The target is a DUF2158 domain-containing protein from Pseudomonadota, and the sequence used may be just one domain of it. The binder is a nanobody (VHH) of 124 residues.

Target sequence: MDLKPGDIVMLKSGGQAMTVAEAGEDSAVCLWMGEEGDLFRETLPLAVLDSIAVEVDDEDDNDDLDEDEQTKVA

Starting nanobody: QVQLVESGGGLVQTGDSLRLSCAASGRISSNFMMGWFRQAPGKERELVAAIRLATRTKYYADFAKGRFTISRDNAKNMLYLRMSSLKPEDTAVYYCAAVEGPQDYLGPGDYDYWGQGTQVTVSS

Here is the predicted structure of the unmutated complex.
Amino acid sequence: MDLKPGDIVMLKSGGQAMTVAEAGEDSAVCLWMGEEGDLFRETLPLAVLDSIAVEVDDEDDNDDLDEDEQTKVA
Amino acid sequence: QVQLVESGGGLVQTGDSLRLSCAASGRISSNFMMGWFRQAPGKERELVAAIRLATRTKYYADFAKGRFTISRDNAKNMLYLRMSSLKPEDTAVYYCAAVEGPQDYLGPGDYDYWGQGTQVTVSS
């Protein structure tokens, strides 16, 4: 697992998205926000983390036609 | 109240593609996060993919990257999971889930609304 600052991870046991602030060889500094705005920071072993891929752009997938569907207008 | 109903599961072969659908009803606003989770026999429920409805930001578990695509049809209030290159280890019950809140919730314990699940079985 190759992590770098800005990568998104989660605990293998579950939980919310955490942001990698710093990645070491065996651990990473992980950040997340509590529901009341508290910032949490923990150094966690890589063995308990899963990498999460993030996409910020939702293009038309095969089943999403809102941007270019024309048959609805009548 | 939010109600979720999954469909599209079934028995497929290694390498096949399959699309799961989730029909949502009730109070779904843009302040929701929706996702797909799966549970294989003897294992705990795990994230497959999630989407934050307001920003359309998509999150994928590592095993899903490049093979699965989550998408949202706002007009029909539907959530989809297109799965390709399926493998026997993808065999599980797949659940649609939702939660209202401002954060990017990725753990099953964070989600309040669940469908009953749809079985996906991938044979070798």

The site spans target strand residues Met10, Met33, Gly34, Gly37, Ser51 and Ala53 to Val56, and loop residues Gly14 to Ala17, Glu35, Glu36, Ile52, Asp57 and Glu59. Numbering runs sequentially along each chain and follows no antibody scheme.

All structures and binding effects here are model predictions, not experimental findings. Each variant is built on and compared with the best design so far, called the reference, and every change is in the binder. The first reference is the starting nanobody, which the model cannot place confidently on the target.

## K58L and D110Q

Is the K58L, D110Q variant predicted to be a stronger binder? Yes, stronger, and it becomes the reference.

A credible pose now appears. In CDR2, Leu58 rests against target Glu55, and their backbones hydrogen-bond. In CDR3, Gln110 lies against target Gly15. Removing an aspartate may suit this acidic target, but neither change is tested alone, so the gain belongs to the pair.

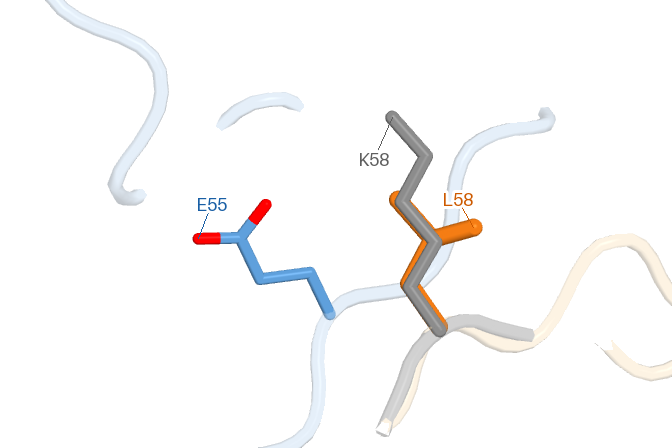
K58L beside target Glu55, with the old binder laid onto the new pose; close-ups show the old side chain in gray, the new in orange and target residues in blue. Here and below, any dashes link polar atoms that lie close in one sampled model; only those that persist from model to model count as bonds in the text.

## D104E and L106I

Relative to the reference, is the D104E, L106I variant modelled as a tighter or a looser binder? Looser.

In the reference's CDR3, Asp104 makes a backbone hydrogen bond with target Ala17. Leu106 makes another with target Gly15 and nestles against Met10, Ala17 and Ile52. The variant has no reliable pose. Both changes look conservative, but glutamate is longer and isoleucine branches nearer the backbone, and either might disturb a closely fitted loop.

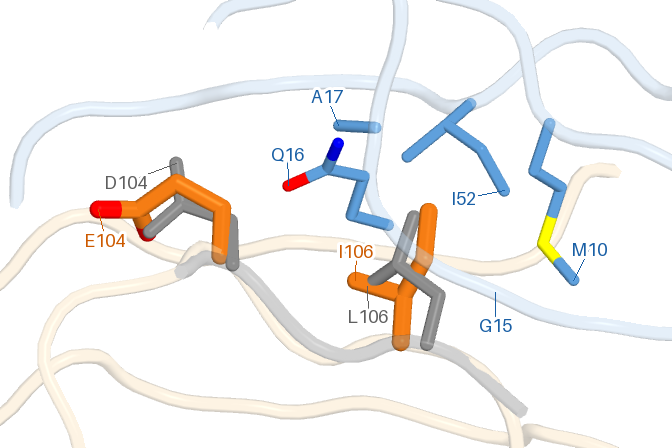
L106I and D104E with target Met10, Gly15, Gln16, Ala17 and Ile52.

## D104N

Would swapping the reference for the D104N variant improve our predicted hit? No, it's a lateral change, and the reference stays.

Asn104 keeps the backbone hydrogen bond that Asp104 makes with target Ala17. Asparagine has much the same shape without the charge, which suggests the charge matters little here.

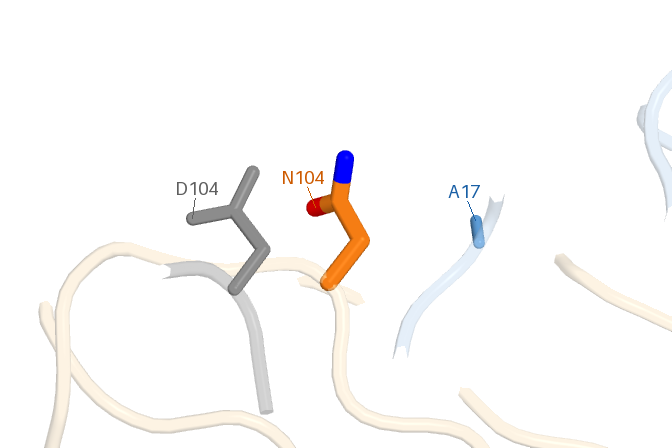
D104N beside target Ala17.

## Y59F and Q103L

Could Y59F with Q103L cost the binder some of its modelled grip? No, the grip tightens, and both changes carry forward.

In CDR2, Tyr59 touches target Ile8, Ala17, Ile52 and Val54, while Phe59 retains only Ile52 and Val54. In CDR3, Gln103 lies against target Gln16 and Glu35 and hydrogen-bonds to the Met33 backbone. Leu103 gives up that bond and sits against Gly34 and Glu35. Binder Arg56 also reaches target Glu59. Less polar side chains may be cheaper to bury here, though the two effects cannot be separated.

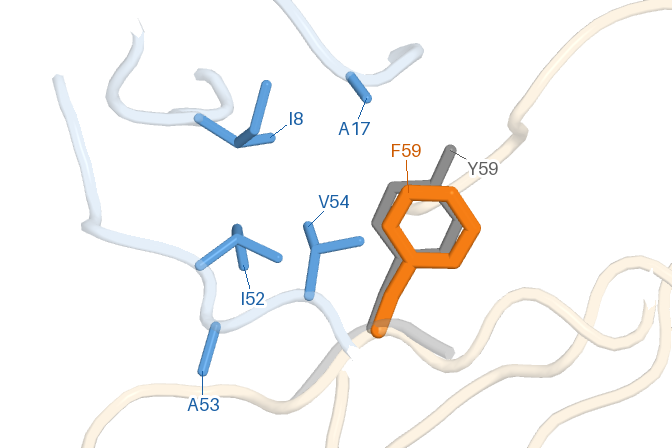
Y59F with target Ile8, Ala17, Ile52, Ala53 and Val54.

## R56G and L106F

Up, down or flat: predicted binding after R56G and L106F? Sharply down.

The model can no longer settle on a pose. In the reference, CDR2's Arg56 forms salt bridges with target Asp57 and Glu59, plus a backbone hydrogen bond with Asp57. Glycine cannot supply that charge. Phenylalanine also brings a bulkier ring to the spot where Leu106 meets target Met10, Gln16, Ala17 and Ile52. Either could contribute to the loss.

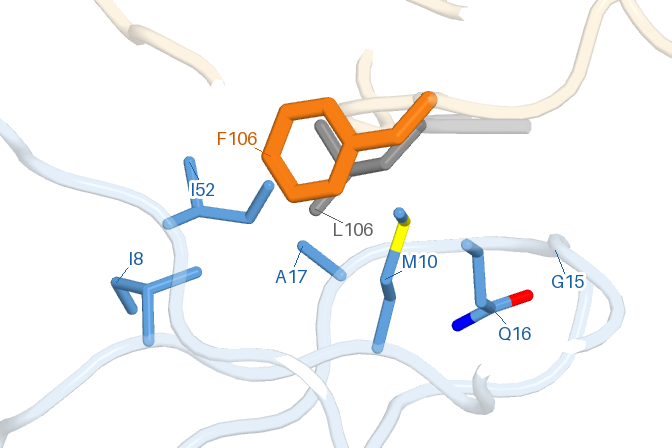
L106F with target Ile8, Met10, Gly15, Gln16, Ala17 and Ile52.

## P102L

What consequence does P102L have for computed binding? Essentially none, so proline stays.

Neither proline nor leucine at this CDR3 position makes lasting contact with the target. The proline ring's restraint on the loop appears dispensable, and the larger hydrophobic side chain brings no evident benefit.

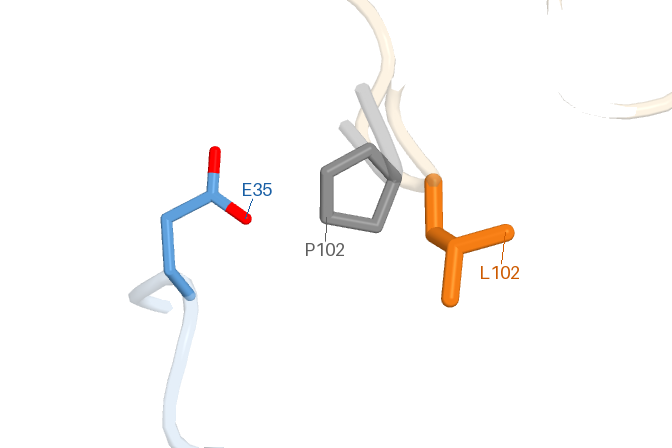
P102L near target Glu35.

## L58K and Y105G

Is the L58K, Y105G variant expected to be a stronger binder? No, it's a weaker one.

Lys58 keeps leucine's contacts with target Glu55 and Asp57 and adds a salt bridge to Asp57, while binder Arg56 reaches target Asp61. In CDR3, however, Tyr105's hydrogen bond to target Glu35 disappears, and Gly105 only grazes Gly15 and Gln16. Losing the tyrosine may outweigh the new salt bridge, or lysine may itself be unhelpful.

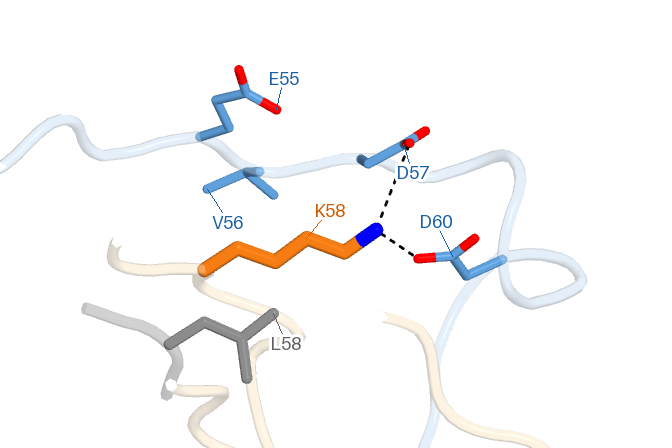
L58K with target Glu55, Val56, Asp57 and Asp60.

## T57W and Y105T

Does the model make the T57W, Y105T variant a tighter or a looser binder than the reference? Much looser.

No dependable pose remains. CDR2's Thr57 only brushes target Val54 and Glu55, and a tryptophan may be hard to fit there. Threonine at 105 has a hydroxyl but is probably too short to replace tyrosine's bond to target Glu35.

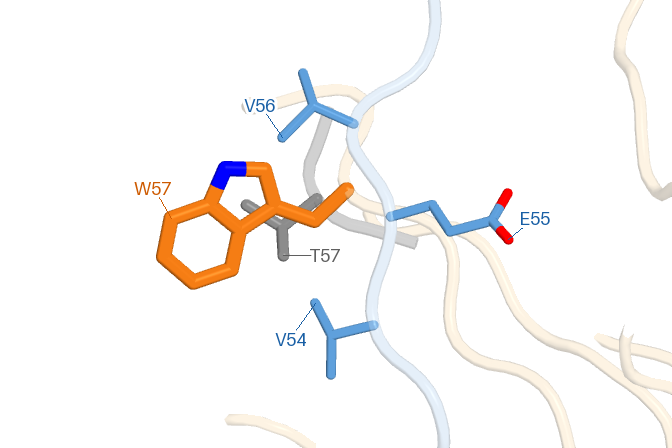
T57W with target Val54, Glu55 and Val56.

## P102R

Would replacing the reference with the P102R variant improve our hit in the predictions? Yes, an improvement, and Arg102 is kept.

Like the proline before it, Arg102 has no persistent contact with the target in this model. The gain belongs to this single change, but the contacts do not explain it.

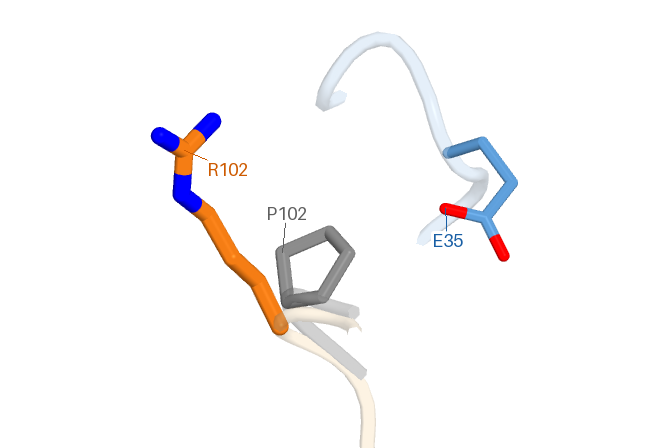
P102R near target Glu35.

## V99F

Could V99F loosen the binder's predicted grip? No, the grip tightens, and this variant becomes the reference.

Neither valine nor phenylalanine at this CDR3 position holds a contact with the target, yet the rest of the loop shifts. Binder Arg102 now hydrogen-bonds to the backbone of target Glu35, Tyr105 settles against target Gly15 and Gln16, and Gln110 leaves Gly15. The ring may act indirectly, by shaping CDR3.

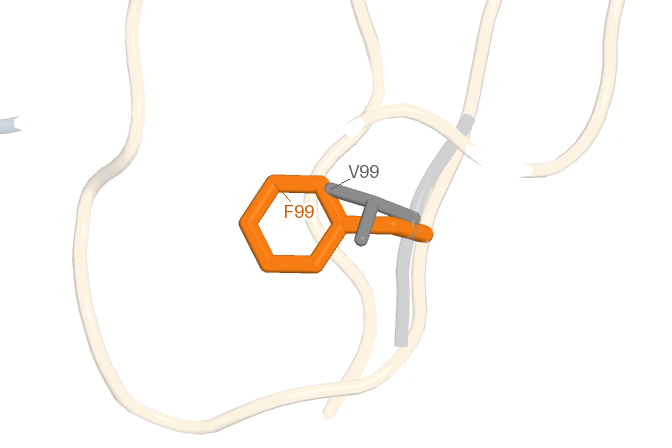
V99F, with no target residue close enough to be drawn.

## D104M and G107F

Does modelled binding go up, go down or stay flat after D104M and G107F? Down, by a large margin.

The variant cannot be placed with confidence. In the reference, Asp104 and its CDR3 neighbour Gly107 form backbone hydrogen bonds with target Ala17 and Gly15, respectively. Glycine lets two chains approach closely, so a phenyl ring may obstruct the pairing. Methionine at 104 could share the blame.

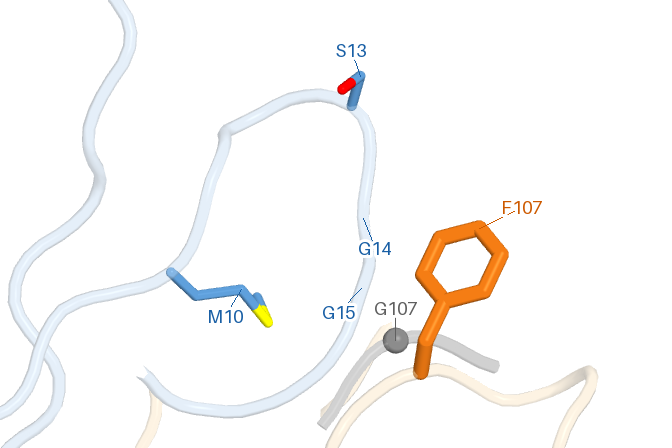
G107F with target Met10, Ser13, Gly14 and Gly15.

## Y105F and G107P

What are Y105F and G107P predicted to do to binding? It becomes far weaker.

The pose again becomes uncertain. Phe105 keeps the ring that lies on target Gly15 and Gln16 but lacks the hydroxyl for bonding to Glu35. Proline at 107 stiffens the backbone and has no amide hydrogen, which could disrupt the bond glycine makes with target Gly15. Their separate costs are unknown.

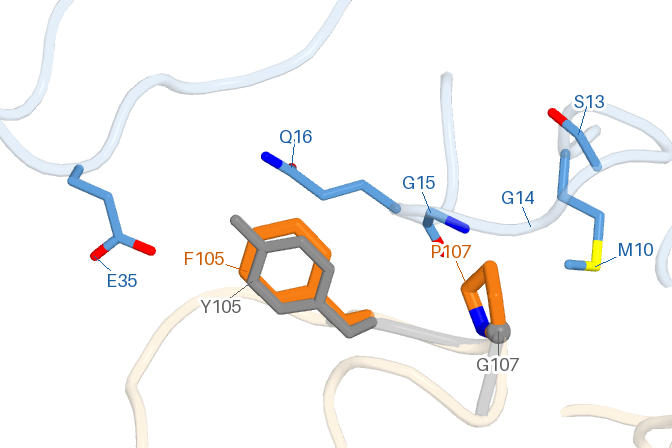
G107P and Y105F, laid onto the earlier design's pose, with target Met10, Ser13, Gly14, Gly15, Gln16 and Glu35.

## R102E and L103K

Is the R102E, L103K variant a stronger binder in the model? No, it's much weaker.

Arg102 hydrogen-bonds to the backbone of target Gly34 and Glu35, whereas Glu102 makes no stable contact and brings negative charge near an acidic loop. Lys103 trades leucine's packing on target Gln16, Met33 and Glu35 for a hydrogen bond to the Gly34 backbone. New bonds from binder Arg56 to target Asp57 and binder Asp62 to target Ser51 evidently do not compensate.

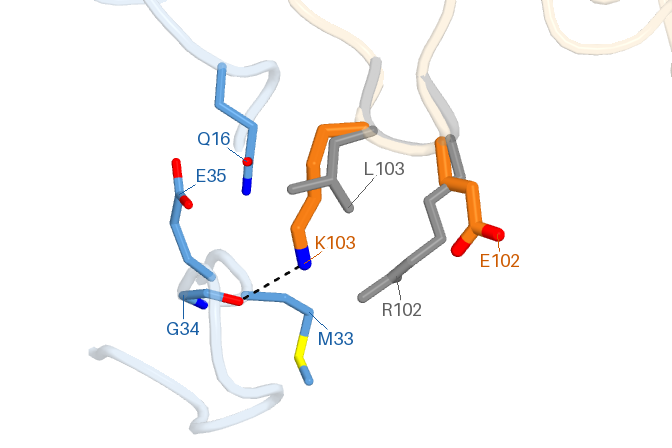
L103K and R102E with target Gln16, Met33, Gly34 and Glu35, the old binder laid onto the new pose.

## R102K and Y105K

Compared with the reference, is the R102K, Y105K variant predicted to bind more tightly or more loosely? Far more loosely.

Lys102 keeps the positive charge but loses arginine's bonds to the target backbone, only skimming Glu35. Lys105 forms a salt bridge with target Glu35 but gives up tyrosine's packing on Gly15 and Gln16. Complementary charge alone seems insufficient here: arginine's branched hydrogen-bonding tip and tyrosine's flat ring may matter more.

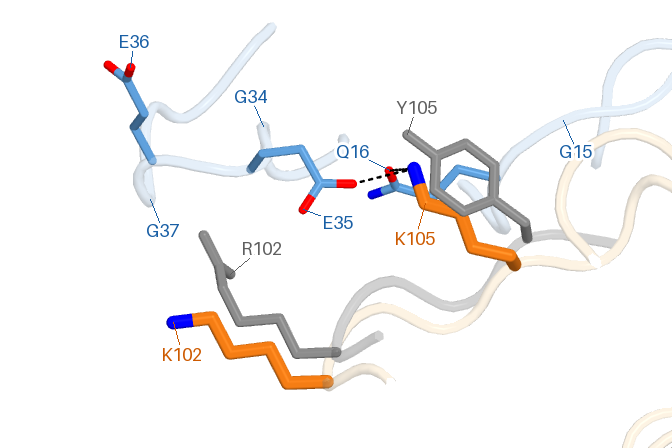
Y105K and R102K with target Gly15, Gln16, Gly34, Glu35, Glu36 and Gly37.

## L106F

Would swapping the reference for the L106F variant improve our computed hit? No, it's a setback.

Tested alone, Phe106 keeps leucine's contacts with target Met10, Ala17 and Ile52 and its backbone bond to Gly15, and also reaches Ile8. Elsewhere, binder Arg56 loses its salt bridge to target Glu59. The larger ring may nudge the binder out of its best fit, so touching more residues need not help.

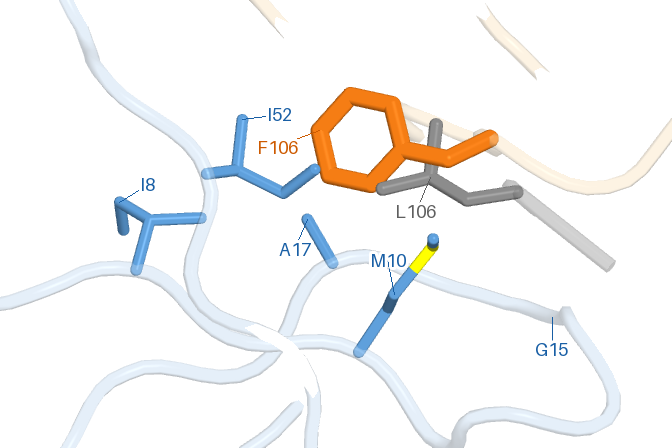
L106F with target Ile8, Met10, Gly15, Ala17 and Ile52.

## L58K and R102T

Could L58K with R102T cost the binder some of its expected grip? Yes, the grip loosens.

Lys58 again forms a salt bridge with target Asp57, and binder Phe59 picks up target Ala17. But Thr102 loses arginine's bonds to target Gly34 and Glu35, and binder Arg56 loses both its backbone bond to target Asp57 and its salt bridge to Glu59. Lysine may compete with Arg56 for this acidic stretch, although its effect is not isolated.

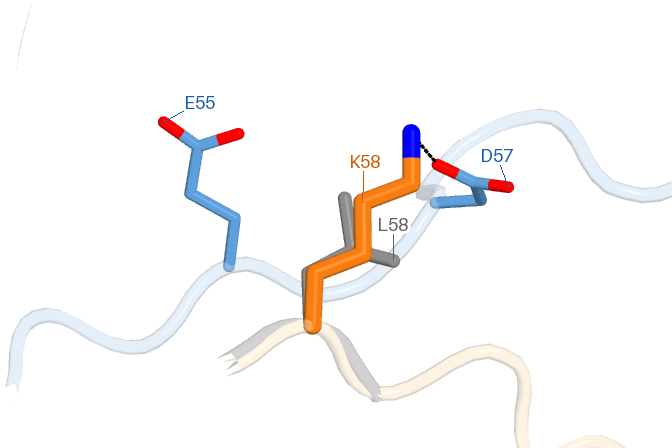
L58K with target Glu55 and Asp57, the old binder laid onto the new pose.

## D104N in the current reference

Up, down or flat: computed binding after D104N in this background? Flat, so Asp104 stays.

The backbone bond to target Ala17 survives. Binder Arg56 gains a bond to the target's Asp57 backbone and loses its Glu59 salt bridge, while binder Arg102 loses its bond to target Glu35. Those individual contacts can apparently shift at little net cost.

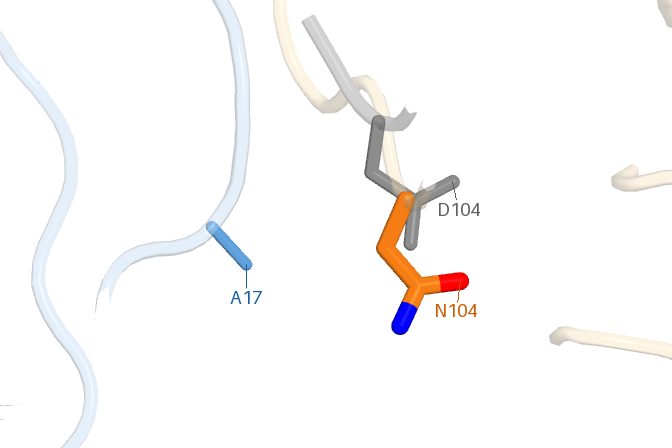
D104N beside target Ala17.

## L106P

What consequence does L106P have for predicted binding? Binding becomes much weaker.

Pro106 still touches target Ala17 and Ile52 but loses Met10 and the backbone hydrogen bond to Gly15. Its shorter reach and missing amide hydrogen plausibly explain both losses. Framework Leu47 of the binder now meets target Met10, without making up the difference.

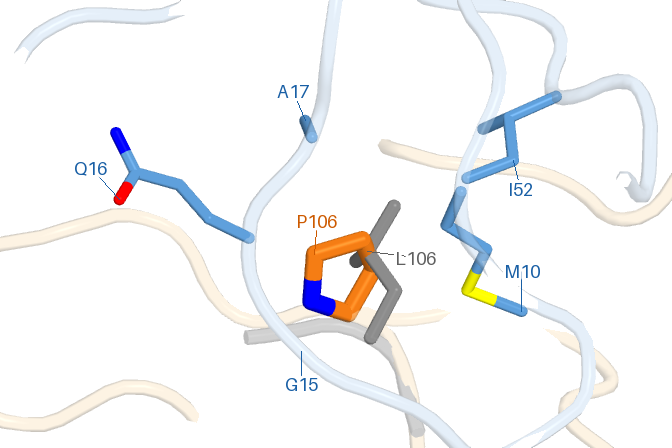
L106P with target Met10, Gly15, Gln16, Ala17 and Ile52, the old binder laid onto the new pose.

## What the predictions favor

The best design is the V99F variant, which also carries K58L, Y59F, P102R, Q103L and D110Q. It has a confidently modelled interface and is predicted to bind far better than the start.

Final nanobody: QVQLVESGGGLVQTGDSLRLSCAASGRISSNFMMGWFRQAPGKERELVAAIRLATRTLFYADFAKGRFTISRDNAKNMLYLRMSSLKPEDTAVYYCAAFEGRLDYLGPGQYDYWGQGTQVTVSS

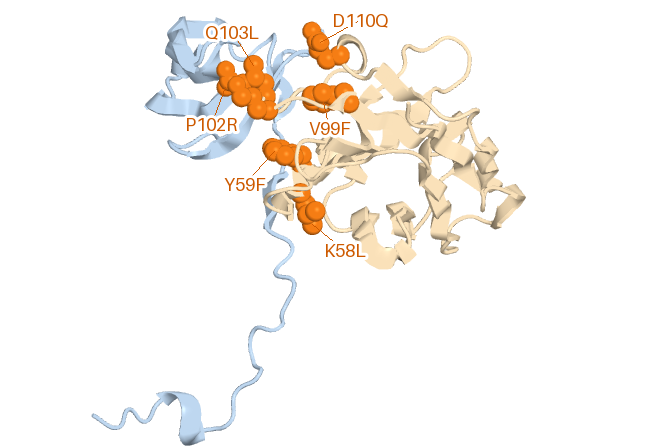
The whole final complex, with the target in pale blue, the binder in pale orange and side chains that differ from the start as orange spheres.

The predictions favor a binder that pairs backbone to backbone with two stretches of the target. Along the first, binder Arg56, Leu58 and framework Tyr60 bond to target Asp57, Glu55 and Ala53. Arg56 also supplies positive charge for Asp57 and Glu59, Phe59 offers a nonpolar ring to Ile52 and Val54, and framework Lys65 rests on Ala53.

Along the second, binder positions 104, 106 and 107 bond to target Ala17 and Gly15. Aspartate and asparagine both serve at 104, while leucine suits the Met10, Ala17 and Ile52 patch better than phenylalanine or proline at 106. Around target Glu35, the favored binder has a hydrogen-bonding arginine at 102, a nonpolar leucine at 103 and tyrosine's ring and hydroxyl at 105, with Phe99 apparently helping indirectly.

The predictions argue against bulk or proline at 106 and 107, replacing Tyr105, stripping Arg56 or Arg102, and trading packing for a lysine's charge. Apart from those at 106, these cautions rest on paired changes and are less certain for any one position.